# Substitutions in a minibinder against a TauD/TfdA-like protein

The target is a TauD/TfdA-like domain-containing protein from Pseudomonadota.

Target sequence: MEDAMKITQLSNVMGAEVTGVDLSQPLSSNDRRQLYQAFLDHLLLCVRDQRFADVGVFLDAARNFGEPKVQHLESYRSDKNPEAGVVSSEDRDVKDGKRIIRGTMFHTDESFIAAPPKATVLYAVQIPGRGGDTRYVNMRRAYEALDDRTKEEIDKLTAIHYYGKKREGRKVPSLTDEQMKSTPPVEHPVVRKHEETGVKALYVHETMTDYIVSMEPSASEALLRRLYDHSAHNPQFQYHHQWRTGDFVIWDNRATLHAATADYAENERRLMYRTMIKGRPTR

Starting binder: MNFEEDFNKLKDHFREILQGYGLSDETIEELIKQVRKEAEKKNFKSFRELEEFMMLFFMEYLQ

All structures here are computer models, and the binding effects are predicted from them rather than measured.

## Round 1: F14Y and E26L

Problem: Would F14Y with E26L disrupt binding to the target?

Solution: Yes, predicted binding suffers, so the starting design remains the baseline. In helix 1, Y14 adds a hydrogen bond to target Y163, but binder H13 loses its own, suggesting a trade. In helix 2, L26 lies against target V94 and K95 as glutamate did. Neither substitution can be blamed alone.

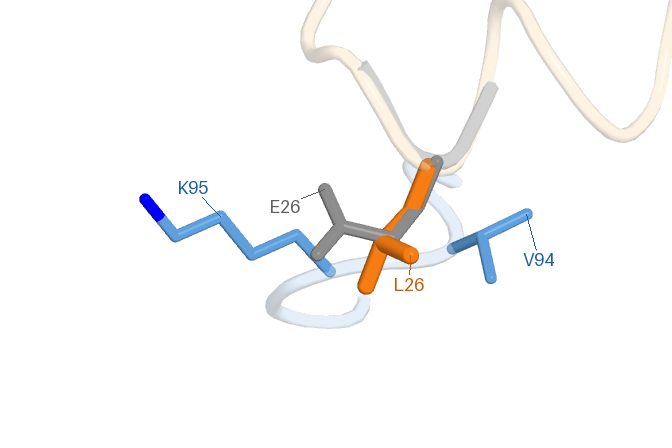
E26L beside target V94 and K95, with the old side chain gray, the new one orange and target residues blue. These views use one predicted model apiece and draw its polar contacts as dashes; the description keeps to bonds found in a majority of the models.

## Round 2: E26Y and Q63I

Problem: Does E26Y with Q63I make a better binder than the baseline?

Solution: No, they are predicted to be on par, and the baseline stays. Y26 leaves target V94 and only grazes K95. At the C-terminus, I63 exchanges contacts with target D109 and E110 for nonpolar contact with M276. Losses and gains may cancel.

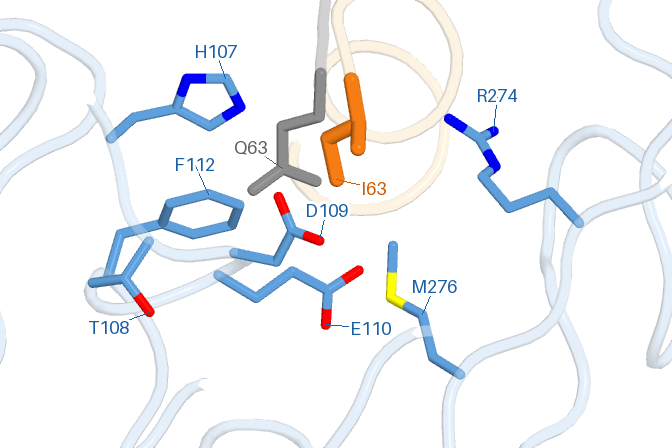
Q63I near target D109, E110, R274 and M276.

## Round 3: G20E and E30F

Problem: How would G20E and E30F change engagement with the target?

Solution: Modelled engagement is essentially unchanged, so neither is kept. Where glycine in helix 1 made little contact, E20 forms a salt bridge with target R170. F30, in helix 2, retains the contact with target V94. The bridge may only repay the cost of stripping water from its charges.

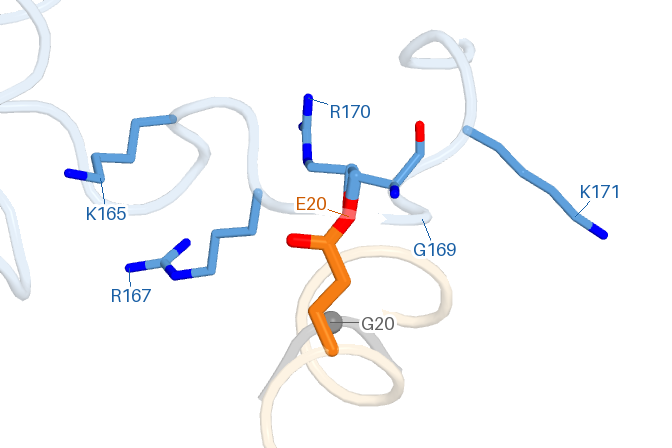
G20E near target R167 and R170.

## Round 4: E38L and L56K

Problem: What is the effect of E38L with L56K on binding?

Solution: Negative, and strongly so in the prediction; both are discarded. Binder E38, in helix 2, has no persistent target contact, whereas L56, in helix 3, rests against target H72. Burying a lysine there is a plausible cause, but the variant cannot be placed reliably, so its contacts are unknown.

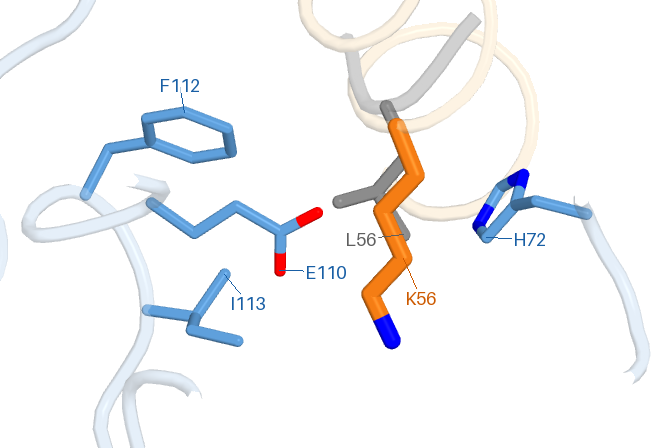
L56K with target H72, E110, F112 and I113.

## Round 5: Y21M and M59R

Problem: Do Y21M and M59R weaken or strengthen the binder's grip?

Solution: They greatly weaken the predicted grip and are dropped. Methionine in helix 1 cannot reproduce Y21's side-chain hydrogen bonding, which involves target Y163 and R167. In helix 3, arginine brings charge where M59 meets the rings of target F112 and Y163. Either could hurt, but no dependable binding geometry emerges to check this.

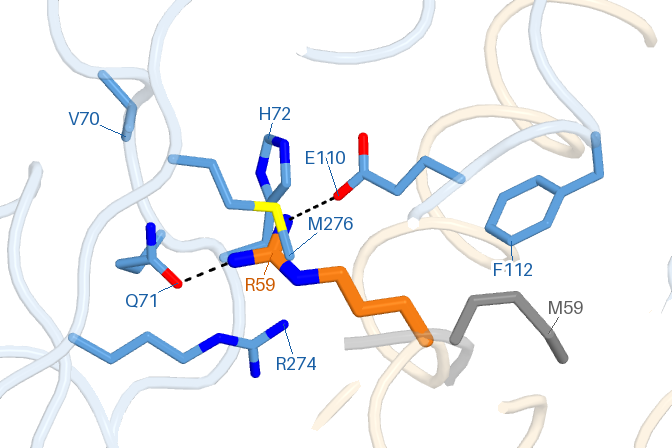
M59R with target H72, E110, F112 and R274.

## Round 6: E51F

Problem: Would E51F disrupt binding to the target?

Solution: No, it enhances predicted binding and becomes the baseline. This helix 3 position gives up a hydrogen bond to target Y163 while staying against T183. Binder H13, M55 and L56 gain contacts with target Y163, T183 and F112, respectively. A nonpolar ring probably suits this patch better than a carboxylate, which is costly to shield from water.

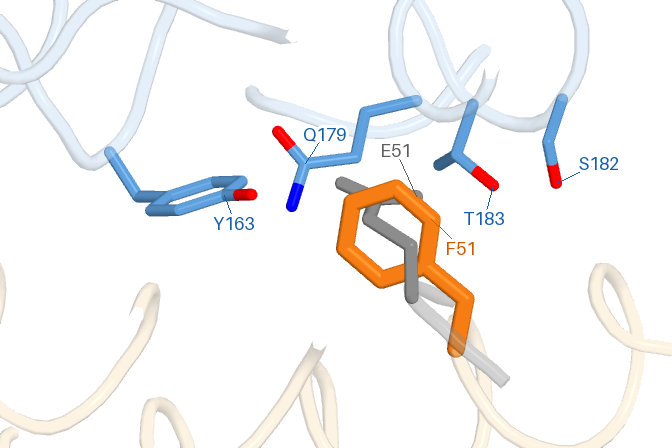
E51F among target Y163, Q179, S182 and T183.

## Round 7: H13Y and Y21W

Problem: Is the version with H13Y and Y21W a better binder than the baseline?

Solution: Yes, it is predicted to be better, and both helix 1 substitutions carry forward. Y13 keeps histidine's contacts, adds a hydrogen bond to target Y162 and reaches P173 and Q179. W21 loses the hydrogen bond to target R167 but keeps the one to Y163's backbone and extends onto T207 and M208. The larger rings seem to cover more surface, though their individual shares are unknown.

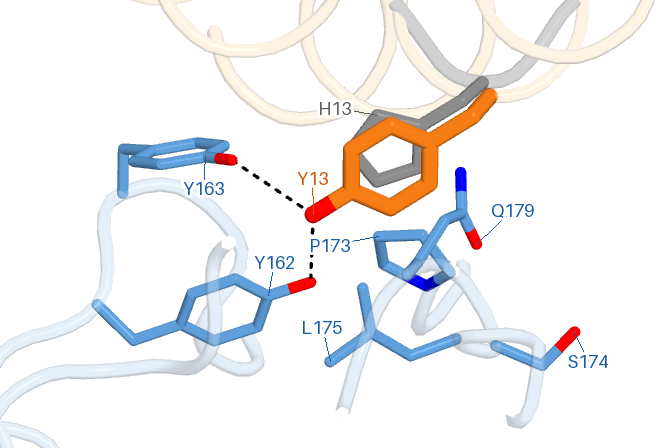
H13Y among target Y162, Y163, P173, L175 and Q179.

## Round 8: E30M and F57Y

Problem: How would E30M and F57Y alter engagement?

Solution: They leave predicted engagement about the same, and the baseline stands. M30 touches target V94, as glutamate and phenylalanine do, suggesting a tolerant position. In helix 3, Y57 keeps target L73 but loses H72, and its hydroxyl finds no target partner.

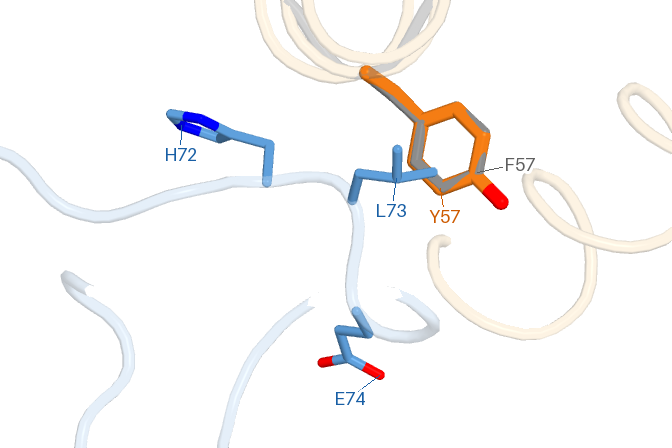
F57Y beside target H72, L73 and E74.

## Round 9: Y13H and R48E

Problem: How do Y13H and R48E affect binding?

Solution: Negatively, according to the prediction, so neither is retained. H13 loses tyrosine's hydrogen bond to target Y162 and its reach to P173 and Q179. In helix 3, E48 loses arginine's hydrogen bond to the backbone of target S182. Binder K9's salt bridge with target E178 also disappears, perhaps because the new negative charge is unwelcome nearby.

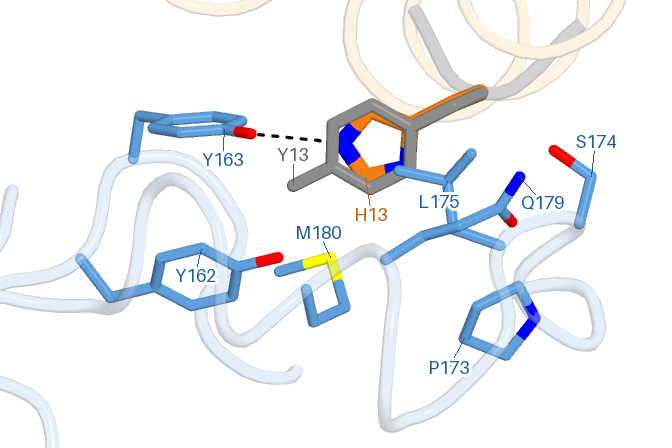
Y13H near target Y162, Y163, P173 and L175.

## Round 10: E38R and F51R

Problem: Would E38R and F51R loosen or tighten the grip?

Solution: They loosen the modelled grip sharply and are set aside. R38 turns a like-charge encounter with target E74 into a salt bridge, but approaches the positive R77. R51 hydrogen-bonds to target Y163 and T183, replacing a ring that lay against Q179 and T183. Together with round 6, this suggests that hydrogen bonds do not compensate for a charge at position 51, although E38R may contribute.

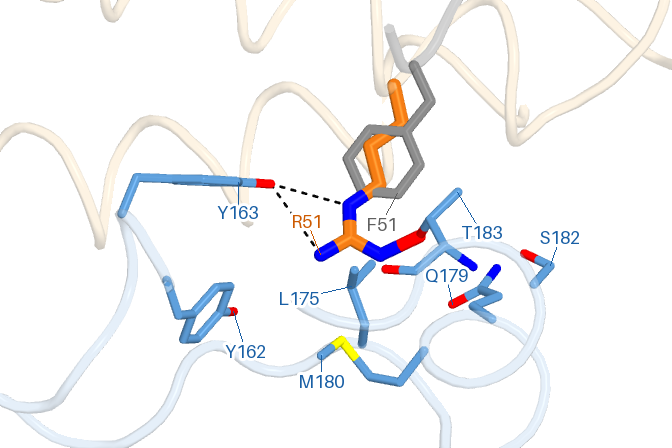
F51R among target Y163, Q179, M180 and T183.

## Round 11: M55I and Q63L

Problem: Would M55I with Q63L disrupt binding?

Solution: No, binding is expected to improve, and this pair enters the baseline. In helix 3, I55 meets the same target residues as methionine (F112, Y163 and T183), perhaps with less flexibility to lose. L63 moves from target D109 and E110 to H107 and T207, keeping its backbone hydrogen bond to R274. Leucine may fit that niche better, but neither substitution is tested alone.

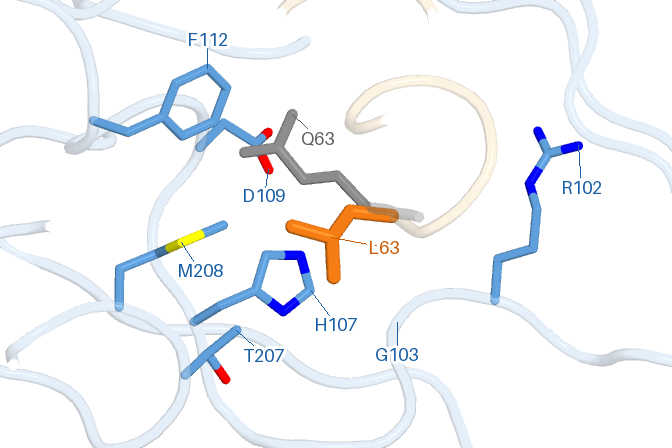
Q63L near target H107, D109, T207 and M208.

## Round 12: E60D and Y61T

Problem: Do E60D and Y61T give a better binder than the baseline?

Solution: No, the predicted binder is poorer, and the baseline holds. In helix 3, E60 hydrogen-bonds to target H72 and the backbone of H72 and L73. The shorter D60 abandons these for a salt bridge with target R274. T61 scarcely reaches target L73 and R102, both contacted with tyrosine in place. Both side chains may simply be too short.

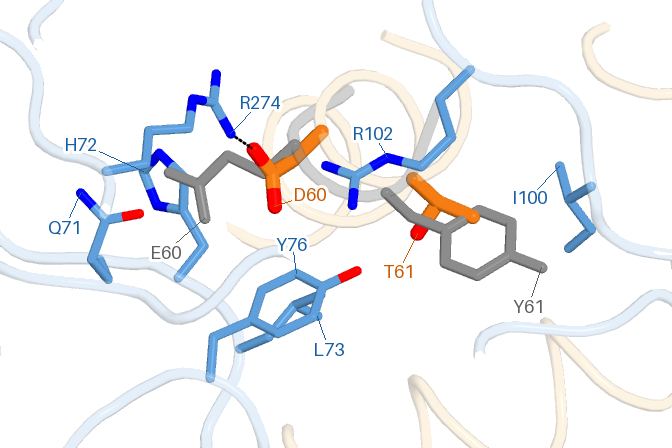
E60D and Y61T near target H72, L73, R102 and R274.

## Round 13: W21Y and E26K

Problem: What would W21Y and E26K do to engagement with the target?

Solution: They weaken computed engagement severely and are not kept. Y21 regains the hydrogen bond to target R167 but loses T207 and M208. K26 leaves target V94 and K95, plausibly repelled by the latter's positive charge. Since Y26 also loses contact in round 2 without apparent harm, that loss alone is an unlikely explanation.

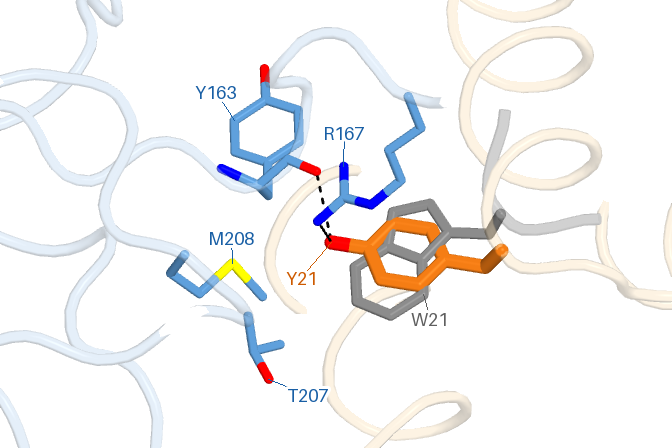
W21Y among target Y163, R167, T207 and M208.

## Round 14: I55R and L63Q

Problem: What is the effect of I55R with L63Q?

Solution: Negative, by a large predicted margin, so the baseline is unchanged. R55 keeps isoleucine's neighbors and hydrogen-bonds to the backbone of target F112, but likely buries a charge against aromatic rings. Q63 returns to target D109 and E110, losing T207 and the backbone bond to R274.

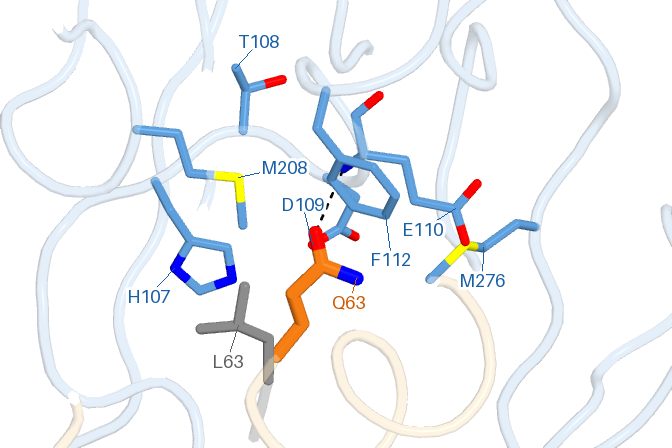
L63Q near target H107, D109, E110 and M208.

## Round 15: Q19E and E60D

Problem: Do Q19E and E60D weaken or strengthen the grip?

Solution: They weaken it in the prediction, and both are dropped. Position 19, in helix 1, loses its backbone hydrogen bond to target R170. This time D60 keeps the backbone bonds to target H72 and L73, but loses the other H72 bond and approaches the negative E74. Binder L62 also loses its backbone pairing with target G103. Both aspartate variants fare worse, which suggests that glutamate's length matters.

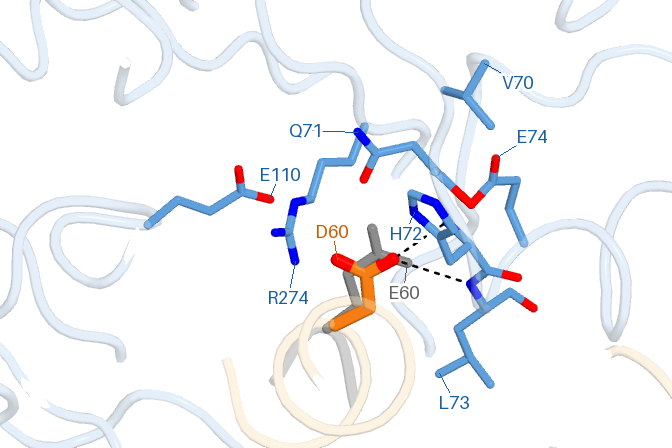
E60D near target H72, L73, E74 and E110.

## Round 16: F47T

Problem: Would F47T disrupt binding to the target?

Solution: Yes, predicted binding declines, so phenylalanine stays. F47, in helix 3, lies across target E178, Q179 and S182, while threonine makes no lasting contact. Binder K9 also loses its salt bridge to target E178, and Y13 its contact with Q179. The large ring probably steadies this edge of the interface.

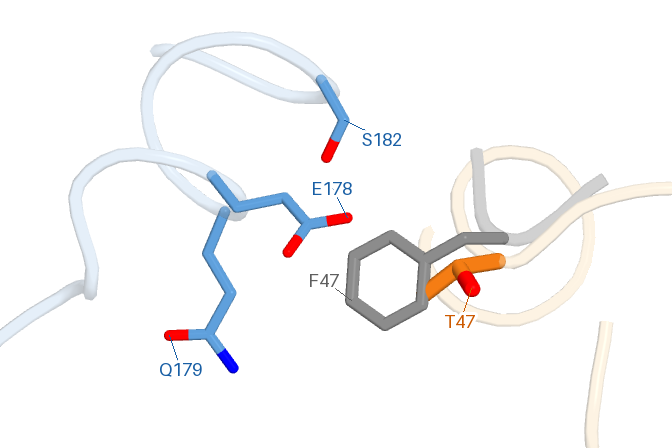
F47T beside target E178, Q179 and S182.

## Round 17: L56I and L63Q

Problem: Is the version with L56I and L63Q a better binder than the baseline?

Solution: No, it is predicted to be poorer and is not adopted. I56, branched closer to the backbone than leucine, keeps target H72 but loses F112. Q63 again loses target T207 and R274. The decline is milder than in round 14, which shares L63Q, implying that I55R costs more than L56I.

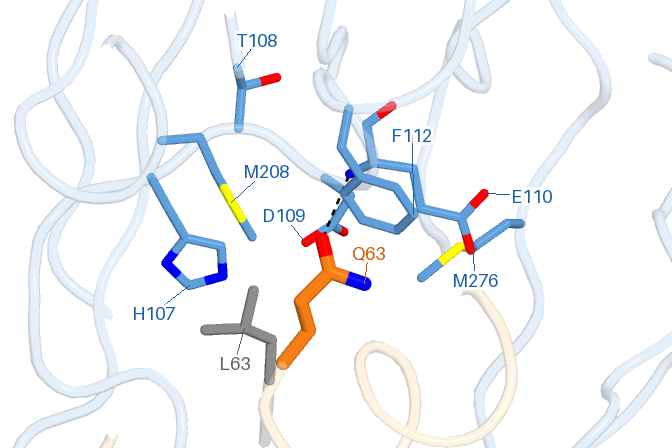
L63Q with target H107, D109 and E110.

## The final design

The best design is the baseline from round 11, carrying H13Y, Y21W, E51F, M55I and Q63L. It is predicted to bind far better than the starting design, with a confidently modelled interface.

Final binder: MNFEEDFNKLKDYFREILQGWGLSDETIEELIKQVRKEAEKKNFKSFRELFEFMILFFMEYLL

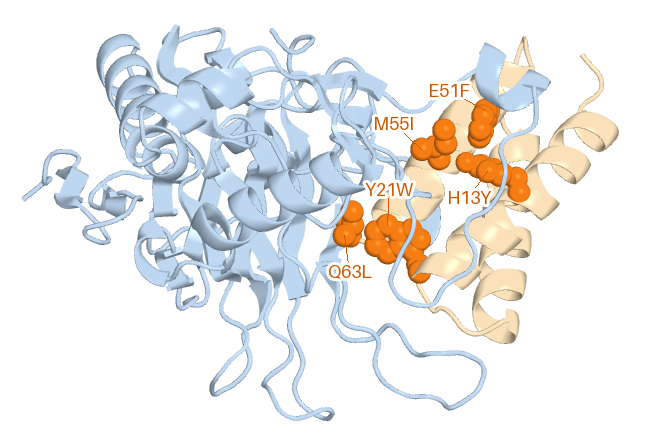
The final complex, with the target pale blue, the binder pale orange and side chains that differ from the start as orange spheres.

## What this target wants

The predictions favor a nonpolar face on binder helix 3: phenylalanine at 47 and 51 against the target helix bearing Q179 and S182, and isoleucine, leucine and methionine at 55, 56 and 59 around target F112. In helix 1, they favor large aromatics that also hydrogen-bond, with Y13 and W21 both engaging target Y163. Near the C-terminus, they favor E60 and Y61 against the target's H72–L73 loop, and L63 beside target H107 and T207. Binder position 30 appears permissive.

The predictions argue against positive charges at binder positions 51, 55, 56 and 59, and possibly 26, and against shorter side chains at 47, 60 and 61. Added salt bridges bring no predicted gain in these rounds. Only the preferences at 47 and for phenylalanine over glutamate at 51 rest on single substitutions; the rest are inferred from pairs.